# Nanobody changes at the surface of a Kiloniella cupredoxin-like protein

An isoleucine on a target loop sits among the side chains of the starting nanobody, with an aspartate on one side and a serine and a proline on the other. The target is the EfeO-type cupredoxin-like domain-containing protein from Kiloniella.

Target: MNLVGATGVLVASTRISTGVFVGGSTLAGLSSLTNAADNSREHTVEIRNLVFVPDVIEVCPGDKIRWINRDISPHTATALDGRWDTEELTLNQRRTLIVTKDMAGEYYCLFHPHMRGEIRLREKA

Starting nanobody: EVQLVESGGGLVKPGGSLRLSCAASGFIFDDNEMAWFRQAPGKEREFVSAIGLGDRTFYADSVKGRFTISRDNAKNSLYLQMNSLRAEDTAVYYCAAQEDDDDGELSKYWGQGTLVTVSS

A model of the two together, with the target as the first chain:
């Protein structure tokens, strides 16, 4: 599993907390699971008609990107350099990844290599 | 109106073979995506195989090497050759098609299904 590279980052990311439930040793010292909205955003990329929609997104580290497949054929979103991958998505399946600095760049569908998308990093103000 | 009609299901012993057919009408096959899905009793419908642009084919891991999807555009027919059948392949098999309309909406069509039973 190469989703985040670092073990345990995924555990904290679903809650997206300033206490950062990240890594194998969760930062469970935060007693508050009622974190205020942390200003991270969720971006949706639909996969439809053999295209990523939108095909270019600008995101900040810590944001979420959700791919959802609307085609009857299976698709992936797979980094061109191999660092991340949604795995296979069949019709209406979805996968959410948390944006890291390493994710900038092009990605494609393993099954349809001409399908290209791009993640561009933006600095938060 | 688009219609998809499956046929070729039946009872077969483990290790046997069946060939499913799907006849399409009201639909132009060329380069449109078509697929087979299946639904076992009490389970959600799951992807089996698809054929799309340039006749590229895709298979669920559970059927790779045993099933072959194909189509004949002149006959408006989609096929699924199923070999080395196993009990877990028992399901209703559905033909599906996807058509991109002029305003960018995707229309999806489903057949009524054909039952495949793999049993000793």
């Amino acid at each position: 599993m190469n989703l985040v590279g670092a073990t345990g980052v995924l555990v904290a990311s679903t809650r997206i907390s300033t206490g950062v439930f990240v890594g194998g040793s969760t930062l469970a010292g935060l007693s508050s699971l009622t974190n205020a909205a942390d200003n991270s955003r969720e971006h949706t990329v639909e996969i439809r008609n053999l295209v990523f929609v939108p095909d270019v997104i600008e995101v900040c580290p810590g944001d979420k990107i959700r791919w959802i497949n609307r085609d009857i054929s299976p698709h992936t979103a797979t980094a061109l350099d191999g660092r991340w991958d949604t795995e296979e998505l069949t019709l209406n399946q979805r996968r959410t990844l948390i944006v890291t600095k390493d994710m900038a760049g092009e990605y494609y569908c393993l099954f349809h290599p001409h399908m290209r998308g791009e993640i561009r990093l933006r600095e938060k103000a | 109106e688009v219609q998809l009609v499956e046929s070729g299901g039946g009872l077969v012993k483990p290790g046997g073979s069946l060939r499913l057919s799907c006849a399409a009408s009201g639909f132009i096959f060329d380069d449109n995506e078509m697929a087979w899905f299946r639904q076992a009793p009490g389970k959600e419908r799951e992807f089996v195989s698809a054929i799309g642009l340039g006749d590229r084919t895709f298979y669920a891991d559970s059927v790779k090497g045993r099933f072959t999807i194909s189509r004949d555009n002149a006959k408006n027919s989609l096929y699924l050759q199923m070999n080395s059948l196993r009990a877990e392949d028992t399901a209703v098999y559905y033909c599906a098609a996807q058509e991109d309309d002029d305003d960018g909406e995707l229309s999806k069509y489903w057949g009524q299904g054909t039952l495949v039973t793999v049993s000793s």

That isoleucine is I72, with numbering sequential along each chain rather than by an antibody scheme. All structures and shifts in binding here are computed, not measured. Each candidate is made from, and compared with, the best design so far, called the template.

1. The binder's G104, in CDR3, only grazes target R48. True or false: G104->H would cost the binder some predicted binding. Result: False; binding is expected to stay about the same, and the template stands. The histidine finds no lasting partner on the target, which may be why it matters so little.

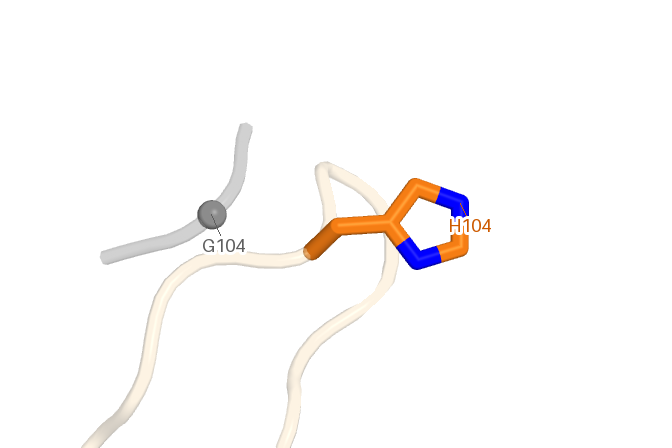
G104->H, with no target residue near enough to draw; close-ups show old side chains in gray, new ones in orange and target residues in blue. Each close-up shows one of several predicted models, with close polar atoms joined by dashes; the text follows the consensus of the predictions, so the two can differ.

2. In CDR3, Q98 lies against target D71 and I72, hydrogen-bonding to D71 and the I72 backbone, while D100 hydrogen-bonds to target N49. Suppose Q98->L and D100->Y are introduced together. What happens to binding? Result: It is predicted to weaken greatly. No reliable bound arrangement emerges. Leucine cannot supply glutamine's hydrogen bonds, a plausible cause, though the tyrosine may share the blame.

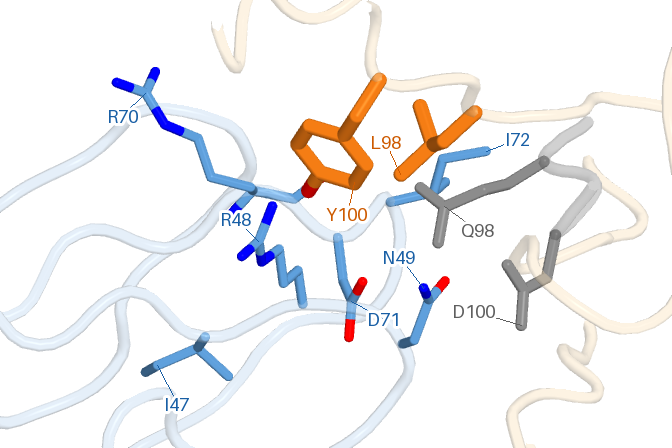
Q98->L and D100->Y near target R48, N49, D71 and I72.

3. E33, in CDR1, touches target I72 and hydrogen-bonds to S73, but lies near the like charge of D71. Up, down or flat: how does E33->R affect predicted binding? Result: Down, steeply. The binder cannot be placed with confidence. Arginine might seem a natural partner for D71, but the glutamate's fit and hydrogen bond probably count for more than matching charges.

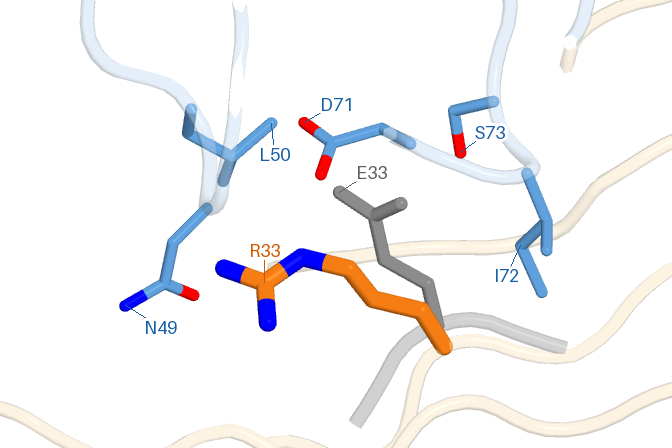
E33->R laid onto the template's pose, beside target D71, I72 and S73.

4. K108, in CDR3, hydrogen-bonds to the backbone of target R70 and rests against I72 and L91. Does K108->Q raise, lower or preserve predicted binding? Result: It raises it, and this candidate becomes the template. Glutamine keeps the backbone bond and the I72 contact while leaving L91, and the binder's F37 now reaches I72. A neutral donor may serve better because a charge is costly to hold beside hydrophobic side chains.

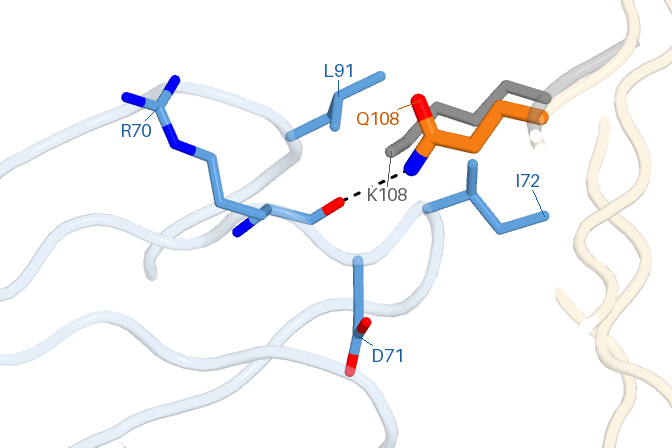
K108->Q with target R70, D71, I72 and L91.

5. A35, in CDR1, sits against target I72, which A96 in CDR3 just brushes. Is the candidate with A35->K and A96->S a stronger binder? Result: No, it is predicted to be far weaker. There is no dependable pose to inspect. A long, charged lysine probably suits the space beside I72 poorly, but the two changes cannot be separated.

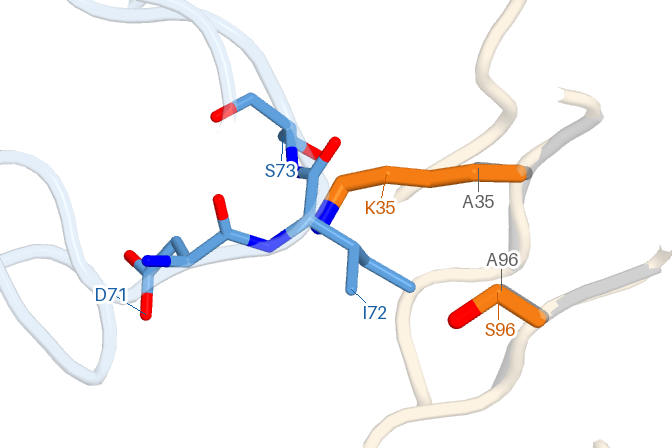
A35->K and A96->S laid onto the template's pose, near target D71, I72 and S73.

6. The binder's Q108 bonds to the target's R70 backbone and touches I72. True or false: Q108->W would cost binding. Result: True, and the predicted loss is large. The complex becomes uncertain, perhaps because tryptophan's broad, rigid double ring cannot fit while offering its hydrogen bond to that backbone.

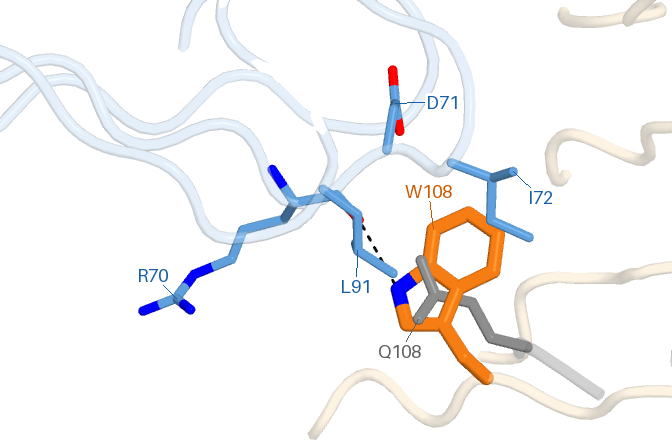
Q108->W beside target R70, I72 and L91.

7. Consider again the binder's A35, whose methyl group meets target I72. Suppose A35->M is introduced alone. What happens to binding? Result: It is expected to fall sharply. No convincing pose is found. Methionine is hydrophobic and uncharged, so size is the likely problem: it may take up room that I72 needs.

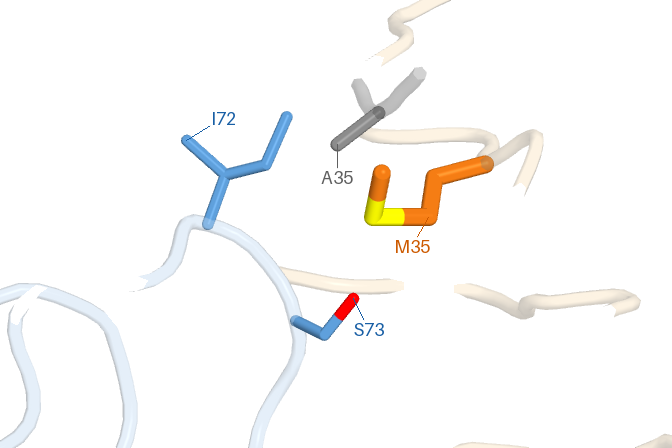
A35->M next to target I72 and S73.

8. The binder's E33 and A35 both touch target I72, and E33 also bonds to S73. Up, down or flat: how do E33->M and A35->G together affect predicted binding? Result: Far down. The binder's placement is unresolved. Methionine gives up the carboxylate and glycine removes a methyl group while loosening the backbone, so either could be responsible.

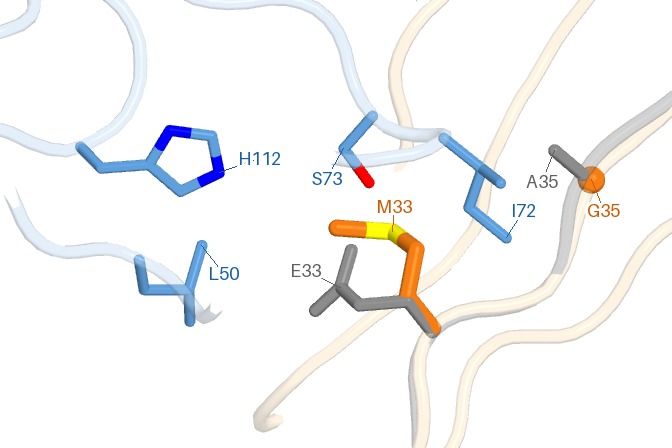
E33->M and A35->G laid onto the template's pose, with target L50, I72, S73 and H112.

9. F58, in CDR2, lies against target P74, F111 and H112. Does F58->I raise, lower or preserve binding? Result: It raises predicted binding, and the change joins the template. Isoleucine keeps P74 and F111 but loses H112. A smaller, branched side chain may sit more comfortably on this hydrophobic patch, though the contacts alone do not explain the gain.

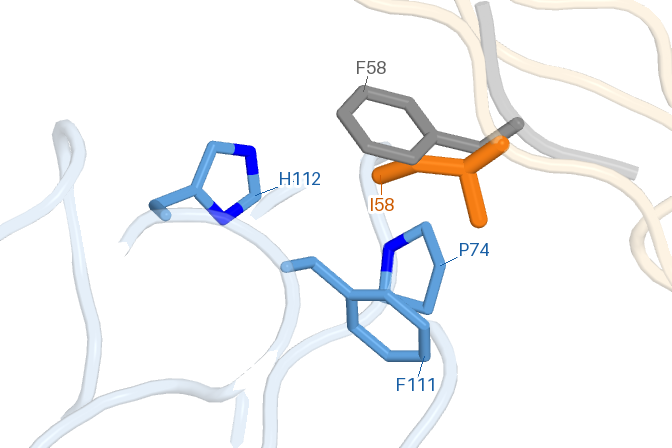
F58->I facing target P74, F111 and H112.

10. In this template, E33 touches target L50 and I72 and hydrogen-bonds to S73. Is the E33->N candidate a stronger binder? Result: No, it is computed to be much weaker. Asparagine retains only the I72 contact. It is polar but shorter and neutral, which suggests that the position needs glutamate's reach, its carboxylate, or both.

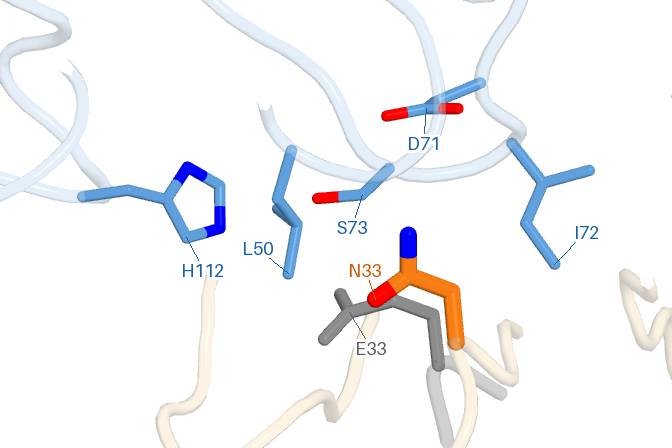
E33->N among target L50, D71, I72 and S73.

11. In CDR3, D100 hydrogen-bonds to target N49, and L106 leans on target R48 and N49. True or false: D100->P with L106->I would cost binding. Result: False; the binder gains predicted binding, and both changes enter the template. Proline only skims N49, while isoleucine keeps N49 and leaves R48. Thinner contacts do not explain an improvement. The pair may steady the loop's shape, but neither change can be credited alone.

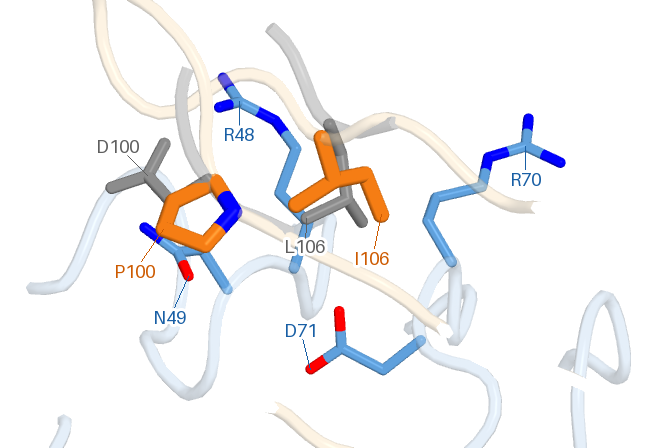
D100->P and L106->I near target R48, N49, R70 and D71.

12. The binder's E33 meets target L50, I72 and S73, while its I58 covers target P74 and F111. Suppose E33->Y and I58->H are introduced. What happens to binding? Result: It is predicted to weaken severely. Both new residues keep those neighbours, and tyrosine hydrogen-bonds to target H112 and histidine to target E88. Yet the bond to S73 disappears, as does the contact between the binder's A50 and S73. The new bonds apparently do not repay what the pair disturbs.

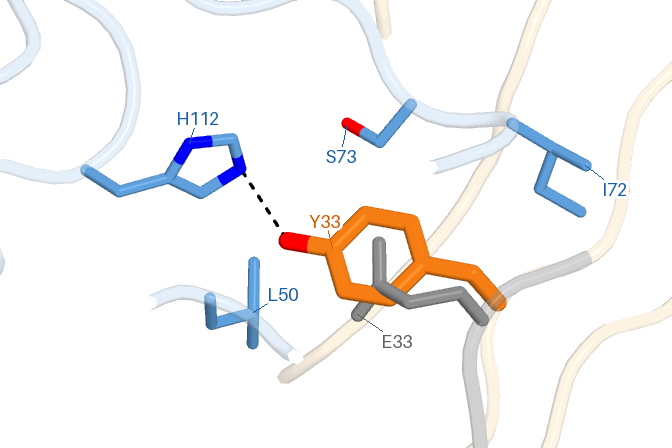
E33->Y with target L50, I72, S73 and H112.

13. E105, in CDR3, forms a salt bridge with target R48. Up, down or flat: how does E105->D affect predicted binding? Result: Flat, so the template keeps E105. Aspartate makes the same bridge, suggesting that either length of acidic side chain can reach the flexible arginine.

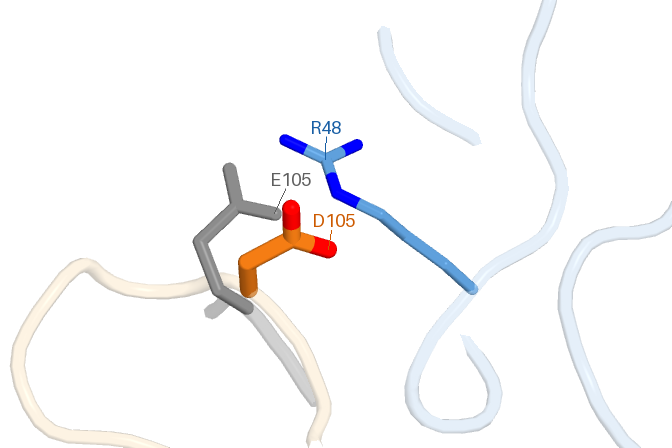
E105->D opposite target R48.

14. The binder's Q108 still holds the target's R70 backbone and touches I72. Does Q108->Y raise, lower or preserve predicted binding? Result: It roughly preserves it, and Q108 stays. Tyrosine keeps the backbone bond and lies along target R70, I72 and L91. Elsewhere, the binder's G104 backbone bonds to target N49, its I106 trades N49 for R48, and its A96 loses I72. Gains and losses may cancel, and the trouble with tryptophan is evidently not common to all aromatic rings.

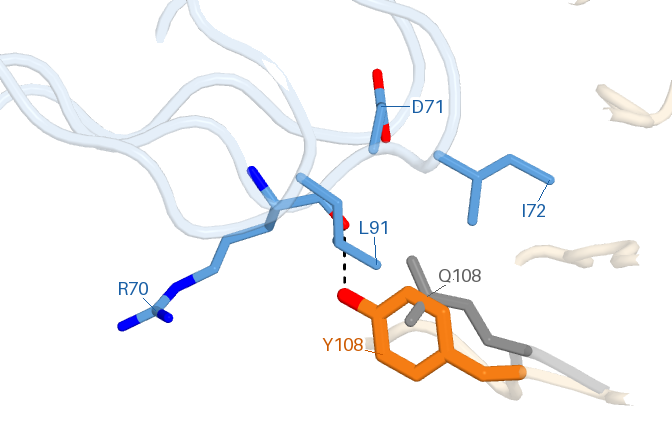
Q108->Y alongside target R70, D71, I72 and L91.

15. The binder's A35 touches target I72, and its Q98 bonds to target D71 and the I72 backbone. Is the candidate with A35->F and Q98->S a stronger binder? Result: No, its predicted binding is far weaker. No trustworthy complex results. Phenylalanine may crowd I72, and serine may be too short to make glutamine's bonds.

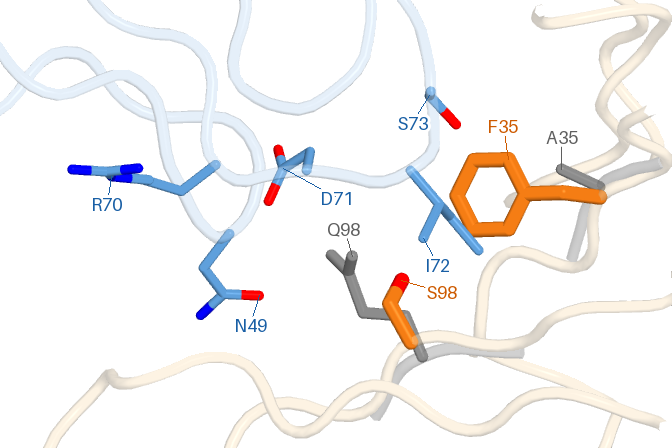
A35->F and Q98->S laid onto the template's pose, near target D71, I72 and S73.

16. The template's A96 sits directly against target I72. True or false: A96->R would cost binding. Result: True, predicted binding drops heavily. The pose is left in doubt. Arginine likely brings too much bulk, along with a charge, into a tight hydrophobic space.

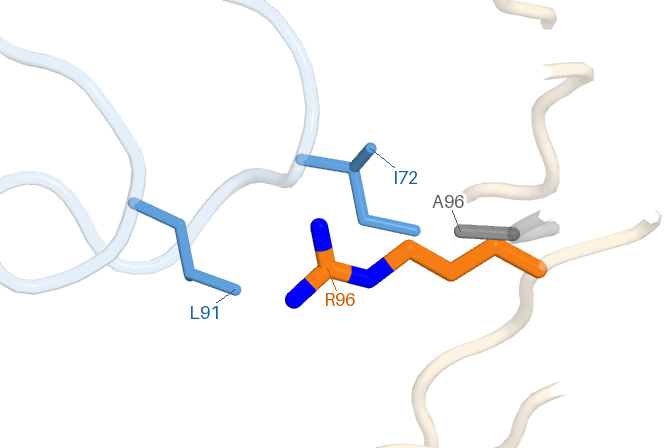
A96->R near target I72 and L91.

17. In CDR1, E33 touches target L50 and I72 and bonds to S73, while A35 also meets I72. Suppose E33->F and A35->L are introduced. What happens to binding? Result: It is expected to weaken greatly, and the template stands. The binder shifts, with leucine still on I72 and phenylalanine on target P74 and F111. Its R56, I58 and Q98 pick up target F111, E88 and the S73 backbone, respectively, while its F47, A50 and A96 lose P74, S73 and I72. The added bulk probably levers the binder out of its seat.

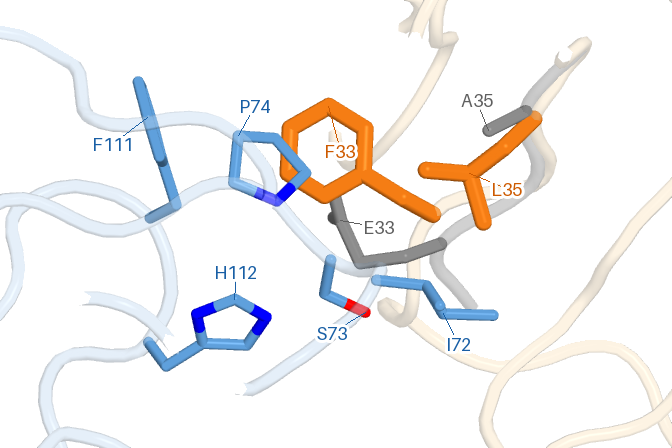
E33->F and A35->L, with the old binder laid onto the new pose, near target I72, S73, P74 and F111.

The best design overall is candidate 11, which carries F58->I, D100->P, L106->I and K108->Q. It is predicted to bind far better than the start, and its interface is modelled with confidence.

Final nanobody: EVQLVESGGGLVKPGGSLRLSCAASGFIFDDNEMAWFRQAPGKEREFVSAIGLGDRTIYADSVKGRFTISRDNAKNSLYLQMNSLRAEDTAVYYCAAQEPDDDGEISQYWGQGTLVTVSS

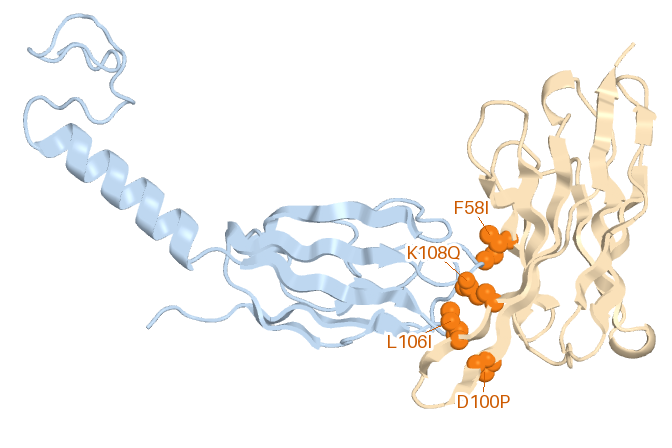
The final complex, with the target in pale blue, the binder in pale orange and side chains that differ from the start as orange spheres.

What, then, does this target want? The predictions favor a close-fitting pocket for target I72, with small alanines at binder positions 35 and 96 and F37 alongside. Around it they favor polar groups of suitable reach: glutamate at 33 for target S73, glutamine at 98 for target D71 and the I72 backbone, and a neutral donor at 108, glutamine or tyrosine, for the target's R70 backbone. The case for Q98 is less direct, since it is only changed in pairs.

Farther out, they favor isoleucine at 58 against target P74 and F111, and proline at 100 together with isoleucine at 106. Either acid serves at 105 opposite target R48. The framework's F47 and W110, never varied, cover target P74, T90 and L91. The predictions argue against bulk at 35 or 96, tryptophan at 108, and replacing E33, even when the replacement offers new contacts.